User: Which surface does this antibody Fv cover on its target, the FZ domain of human secreted frizzled-related protein 3?

Target: AACEPVRIPLCKSLPWNMTKMPNHLHHSTQANAILAIEQFEGLLGTHCSPDLLFFLCAMYAPICTIDFQHEPIKPCKSVCERARQGCEPILIKYRHSWPENLACEELPVYDRGVCISP

Starting Fv: VH: EVQLVQSGAEVKKPGESLKISCKGSGYTFTDYNIGWVRQMPGKGLEWMGDIYPEYGLKTYSEKFKVQVTISADKSISTAYLQWSSLKASDTAMYYCARIELDEDDPVRAYFYYWGQGTLVTVSS VL: DIVMTQTPLSLSVTPGQPASISCRSSQSLLAYNGINYLHWYLQKPGQSPQLLIYKASSRASGVPDRFSGSGSGTDFTLKISRVEAEDVGVYYCSQMDVDSATFGQGTKVEIK

This is the structural model for those sequences.
């Protein structure tokens, strides 16, 4: 598939404007990614972590460059961990848990591979 | 039936400490958050903060976060609101309320069950 | 914090006549799921507040059908089709999320 403009409104403030499906959540279209990421609007509004928006956008609308035909770059594990540390207590307070499909354990570590961080 | 029973009215002097209570019954206490709401004489309602008793997770209104302490003792199904040093401006009615979590949105809620209120009077 | 502004602040109504209370929020209360998270409470004289309407238009258990809520986004209305003596009290609009809850100033409803 080709790079397409980022259409997720939440992610328009990020430093990249092109993305490619499927994303790291396996959504085949950006329309499906939009529906899925919108469930986090409330959590983002709590400002529980300054890293949450970057993390979600890197997962749901990964950066795509026209010059590369590589697998989409994942966010670094440390970005996920900071977002989770700040936001998981709020989720627990409201009887939710950190989503399994956003688990930090499988994400790359900066010094051992290519990953994106803010 | 769900009930929230608050401790009785208090008459205190400035500088004294106070801890008022809210005992929940008729439900599993640790399943619900408990919020505290202040109503100054002749005034409206103000949310002060809330607690999830199972893990002691708290949120405070910015206005109240340095003025009061919210806590709970889950072994006796009781939430508390506490002052270390009362001021005359703390004279108010204080309500506890059980927080009903929205089934469709992870961060939305409302109050359904309310305690009867605890009147706190602080006078010199 | 989300500021909730009610109008009017006081309302004097002849029994049997309609009443209408407006609530405006400083931010939209319409969530991604299409639901407006605006709630109405009634505090009768000498009593604790009671939930009247939740999620803009749903009546709480035991609330008569003469009470209705409407509106979306930032503008909401509570209507009482025929005010009765038992409806006297202060009406509050409110919103609550995980990090704050705010109430309007209240609207005192009296019978004239």

Expert: It covers a mostly helical patch, around target E38 to T46 and I90 to Y94, plus the loop residues R95 and H96. Numbering is sequential along each chain, with no antibody scheme. Every structure and binding outcome here is computed, not measured.

User: Light-chain Y32 rests against target E38 and Q39. Is the Y32S variant worse at binding than the start?

Expert: No, it is predicted to be equivalent. Serine only grazes target E38 and E41, suggesting the ring adds little here. The starting design stays.

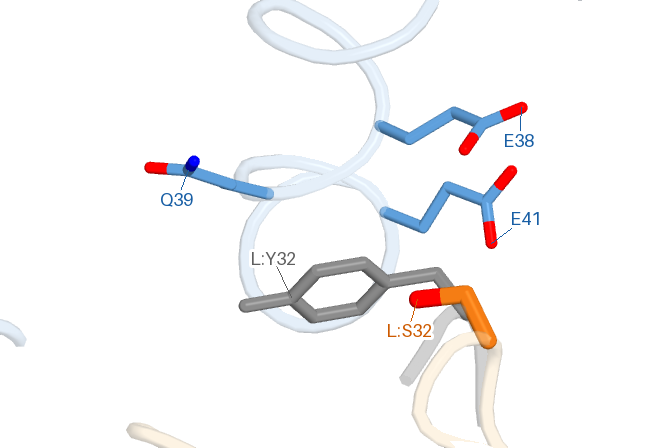
Light-chain Y32S near target E38, Q39 and E41, with the old side chain gray, the new one orange and target residues blue. Each close-up shows one of several predicted models, with close polar atoms joined by dashes; some don't hold up in repeat predictions, and the text doesn't count them.

User: Heavy-chain Y52 lies against target I92, K93 and R95, and light-chain D97 brushes target Y94. Is heavy-chain Y52N with light-chain D97N better, worse or a tie?

Expert: Slightly better, as predicted, and both carry forward. Heavy-chain N52 hydrogen-bonds to the target K93 backbone, and the backbones of heavy-chain T30 and Y32 now bond to target R95. Light-chain N97 has no lasting contact. The smaller heavy-chain residue may let nearby loops settle, but neither substitution is tested alone.

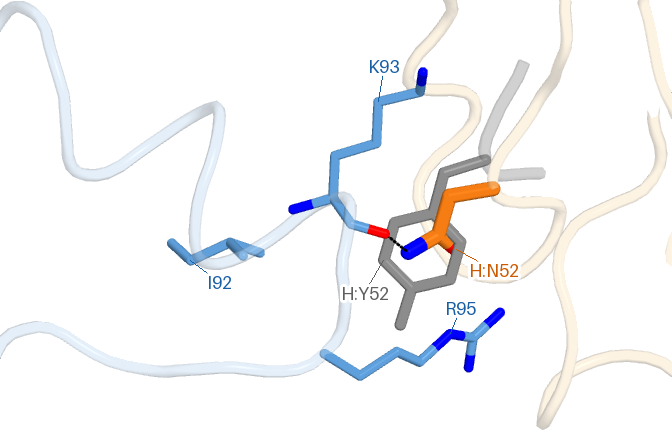
Heavy-chain Y52N with target I92, K93 and R95.

User: Target R95 bonds to the heavy-chain T30 backbone and forms a salt bridge with heavy-chain E54. Is the heavy-chain T30W, E54D variant a poorer binder than the best design so far?

Expert: Yes, it is predicted to be poorer and is dropped. No reliable pose emerges. A bulky tryptophan or a shorter acid could disturb the groups holding target R95.

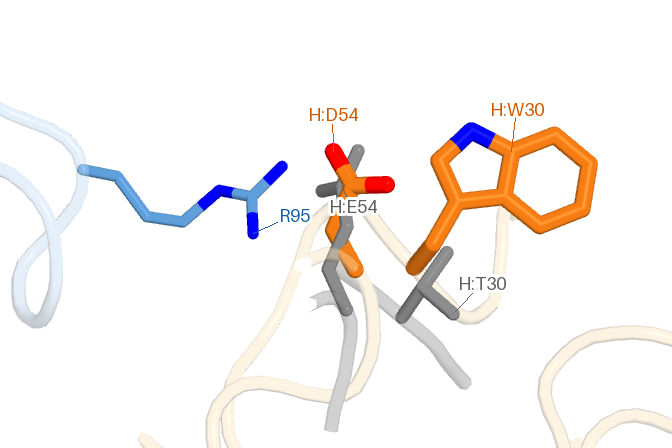
Heavy-chain T30W and E54D with target R95.

User: Heavy-chain N52 touches target K93 and bonds to its backbone. What's the binding outcome of N52Q?

Expert: No meaningful shift is predicted, so asparagine stays. Glutamine bonds to the target I92 backbone instead and touches K93 and R95. Either amide seems able to find a backbone partner.

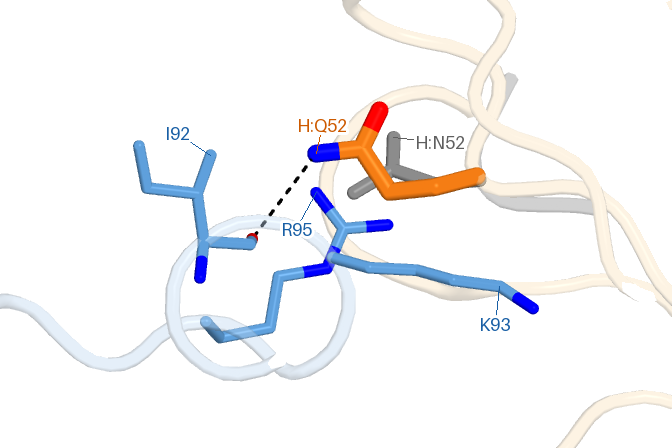
Heavy-chain N52Q with target I92, K93 and R95.

User: Next come heavy-chain N52Q and E103S with light-chain Y32R and N97S. Heavy-chain N52 holds target K93, light-chain Y32 meets target E38 and Q39, and the other two lack stable contacts. Would this variant hurt the grip?

Expert: Yes, it is expected to weaken binding and is discarded. With no trustworthy pose, contacts cannot explain why. Heavy-chain N52Q is neutral alone, which points to the others or the combination.

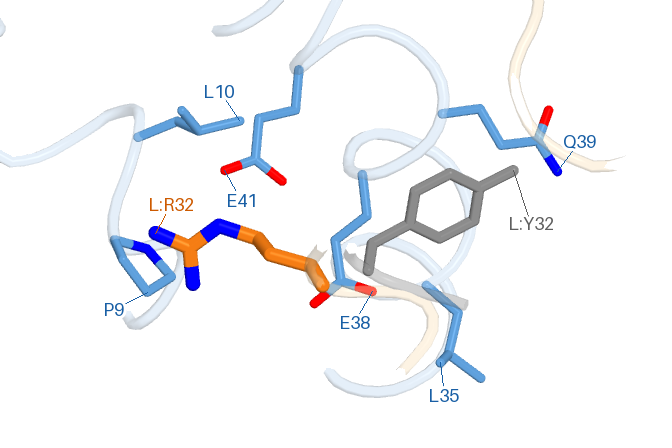
Light-chain Y32R with target P9, L10, L35, E38, Q39 and E41.

User: Heavy-chain Y55 leans on target I92. Is Y55K a stronger or weaker binder than the best design so far?

Expert: Much stronger in the prediction, and it is kept. Lysine only skims target I92, but heavy-chain N33 and D50 now meet target Y94, and heavy-chain N52 bonds to target R95. The salt bridge from heavy-chain D50 to target K93 disappears, as does some light-chain packing. Removing the ring may let the neighbors seat better.

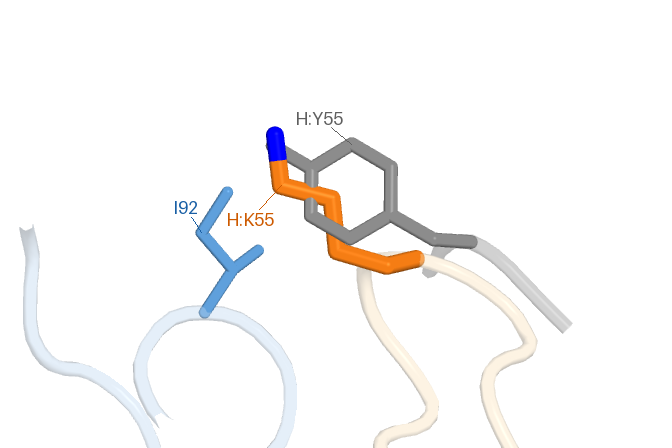
Heavy-chain Y55K beside target I92.

User: Heavy-chain R108 just reaches target E41 and G42. Is R108Q worse at binding?

Expert: Yes, it is predicted to be far worse, so arginine stays. Glutamine holds no contact, the pose moves, and those three new contacts with target Y94 and R95 vanish. The positive charge may position the binder near acidic target E41 despite little direct contact.

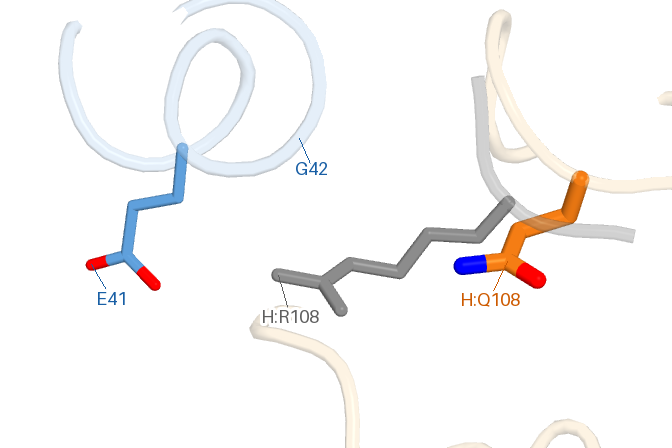
Heavy-chain R108Q with target E41 and G42.

User: Heavy-chain P53 grazes target R95. Light-chain Y32 now covers target P9, L10, E38 and E41, with a backbone bond to E41. Is heavy-chain P53W with light-chain Y32K better, worse or a tie?

Expert: Far worse by prediction, and neither is kept. The pose is too uncertain to read. Replacing a rigid proline with tryptophan might distort its loop, but the lysine could also be responsible.

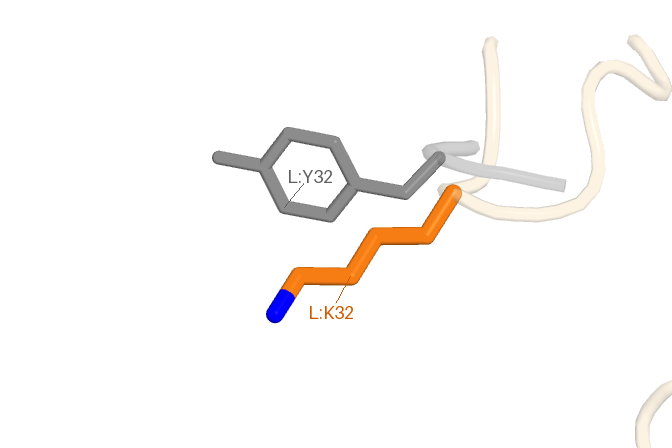
Light-chain Y32K, with the old binder laid onto the new pose.

User: Heavy-chain P106 touches target H96 and bonds to it through its backbone, while light-chain Y32 keeps those same contacts. Is heavy-chain P106L with light-chain Y32S a poorer binder?

Expert: No, it is predicted to be far better, and both carry forward. Leucine keeps the bond to target H96, nestles against Q39, F40, L91 and H96, and pairs backbone to backbone with Q39. Serine bonds to target E41 through both backbone and side chain. Filling that partly hydrophobic site is a plausible cause, since light-chain Y32S alone ties. That tie is in the starting design, though, so serine may contribute here.

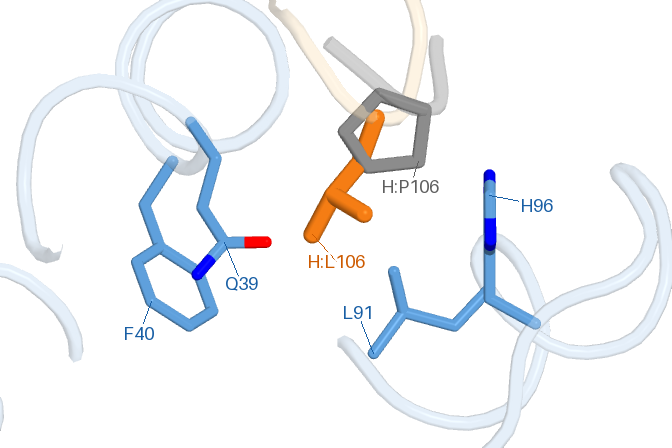
Heavy-chain P106L with target Q39, F40, L91 and H96.

User: Heavy-chain K58 and T59 hydrogen-bond to target K93, with T59 also reaching target Y94. Light-chain N97 bonds to target G42, and light-chain V98 to target Y94. Would heavy-chain K58E and T59Y with light-chain N97S and V98L hurt the grip?

Expert: Yes, predicted binding weakens sharply, and all four are dropped. Light-chain L98 keeps its backbone bond and meets target G42, G45 and T46, but the other three positions lose their hydrogen bonds. The added packing probably cannot repay that loss.

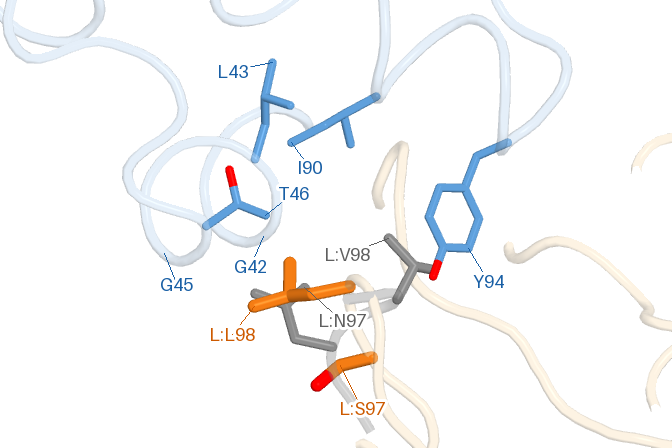
Light-chain V98L and N97S with target G42, L43, G45, T46, I90 and Y94.

User: Light-chain S58 has no regular partner, and light-chain D99 sits against target T46. What's the outcome of light-chain S58D with D99N?

Expert: A slight predicted reduction, so neither stays. Light-chain D58 finds no partner either, and N99 only brushes target I90 and Y94. Heavy-chain N52 and T59 lose bonds to target K93 and Y94 respectively, which may explain the dip.

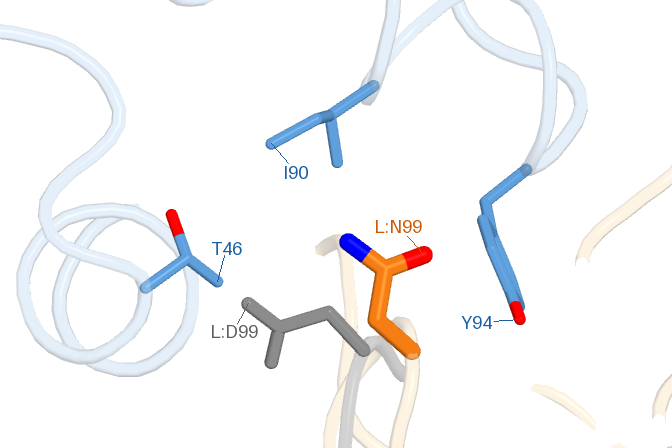
Light-chain D99N with target T46, I90 and Y94.

User: The heavy-chain D31 backbone bonds to target R95, and heavy-chain V107 lies on target G42 and L43. Is heavy-chain D31E with V107I stronger or weaker?

Expert: Weaker, as modelled, and it is set aside. Both residues keep their contacts, but heavy-chain N33 loses its bond to target R95. Slightly larger side chains may nudge the fit, though which one matters is unclear.

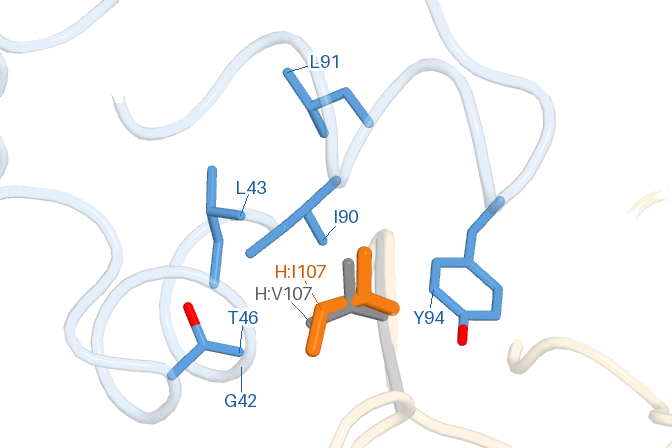
Heavy-chain V107I with target G42, L43, T46, I90, L91 and Y94.

User: Heavy-chain N52 bonds to target K93 and R95, and light-chain N97 to the target G42 backbone. Is heavy-chain N52Q with light-chain N97S worse at binding?

Expert: No, predicted binding is equivalent, so both asparagines remain. Glutamine bonds to the target I92 backbone, and the serine backbone to target Y94. Heavy-chain D31 gains a salt bridge with target R95 as heavy-chain N33 loses its bond there. Gains and losses appear to cancel.

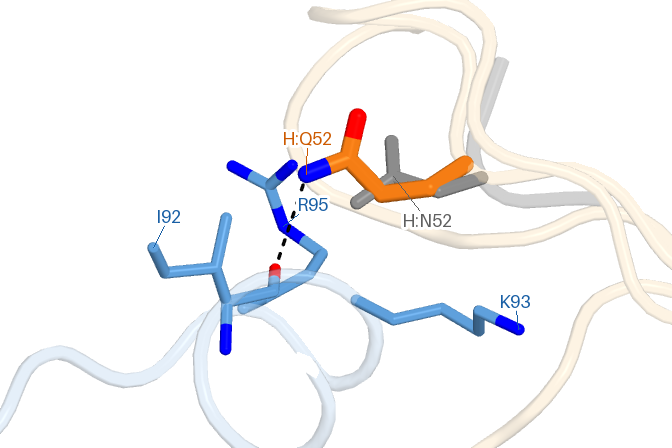
Heavy-chain N52Q alongside target I92, K93 and R95.

User: The heavy-chain K58 backbone bonds to target K93, and heavy-chain D104 skims target E38 and Q39. Light-chain V98 and D99 touch target Y94 and T46 respectively. Is heavy-chain K58T and D104Y with light-chain V98A and D99N better, worse or a tie?

Expert: Better in the prediction, and all four are kept. The light-chain pair preserves its contacts, while heavy-chain T58 and Y104 merely graze target K93 and Q39 respectively. The heavy-chain Y32 backbone regains a bond to target R95. Contacts explain little here, though shedding two acids might ease repulsion from target E38 and E41.

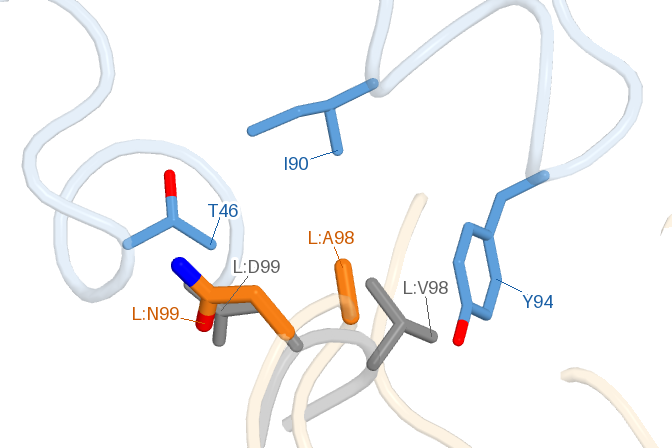
Light-chain V98A and D99N with target T46, I90 and Y94.

User: Heavy-chain Y104 brushes target Q39, and heavy-chain L106 sits among target Q39, F40, L91 and H96. Light-chain N97 and A98 bond to target G42 and Y94 respectively. Is heavy-chain Y104E and L106P with light-chain N97D and A98V a poorer binder?

Expert: Yes, it is predicted to be far poorer and is rejected. Proline touches only target H96, glutamate has no stable partner, and aspartate loses the bond to target G42. Valine meets target T46, I90 and Y94 but lacks the backbone bond. Emptying the leucine's site and adding acids may both contribute.

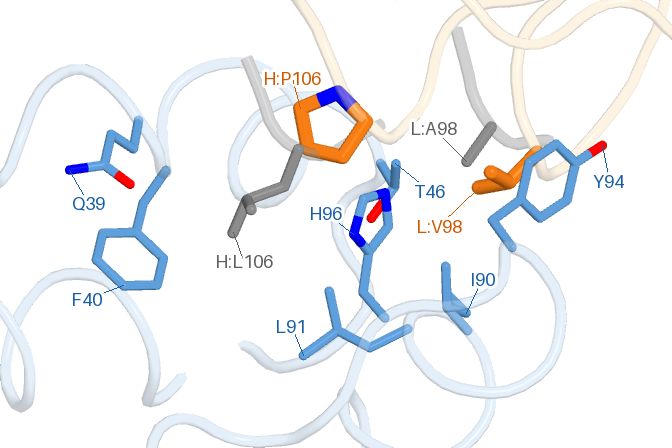
Heavy-chain L106P and light-chain A98V with target Q39, F40, T46, I90, L91, Y94 and H96.

User: Which design comes out best overall?

Expert: The one with heavy-chain Y52N, Y55K, K58T, D104Y and P106L, and light-chain Y32S, D97N, V98A and D99N. It is predicted to bind far better than the start.

Final Fv: VH: EVQLVQSGAEVKKPGESLKISCKGSGYTFTDYNIGWVRQMPGKGLEWMGDINPEKGLTTYSEKFKVQVTISADKSISTAYLQWSSLKASDTAMYYCARIELDEYDLVRAYFYYWGQGTLVTVSS VL: DIVMTQTPLSLSVTPGQPASISCRSSQSLLASNGINYLHWYLQKPGQSPQLLIYKASSRASGVPDRFSGSGSGTDFTLKISRVEAEDVGVYYCSQMNANSATFGQGTKVEIK

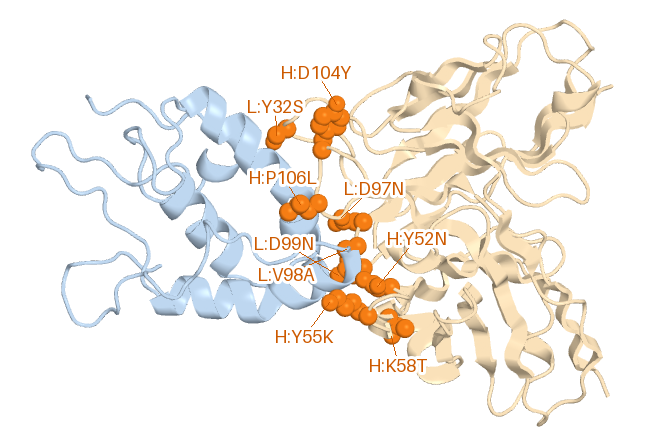
The final complex, with the target pale blue, the binder pale orange and side chains that differ from the start as orange spheres.

User: What does this target want from a binder?

Expert: The predictions favor a polar network around target R95 and the I92 and K93 backbone. It comes from the heavy-chain backbone at 30 to 32, plus N33, E54 and an amide at 52, with lysine preferred over tyrosine at heavy-chain 55.

They also favor aliphatic packing, with heavy-chain L106 against target F40 and L91, and heavy-chain L101 and V107 against target Y94. Near target E41 and G42, they favor positively charged heavy-chain R108 and accommodate the small, polar light-chain S32 and N97.

They disfavor glutamine at heavy-chain 108. Less certainly, because these appear only in combinations, they argue against tryptophan at heavy-chain 30 or 53, a return to proline at heavy-chain 106, and arginine or lysine at light-chain 32.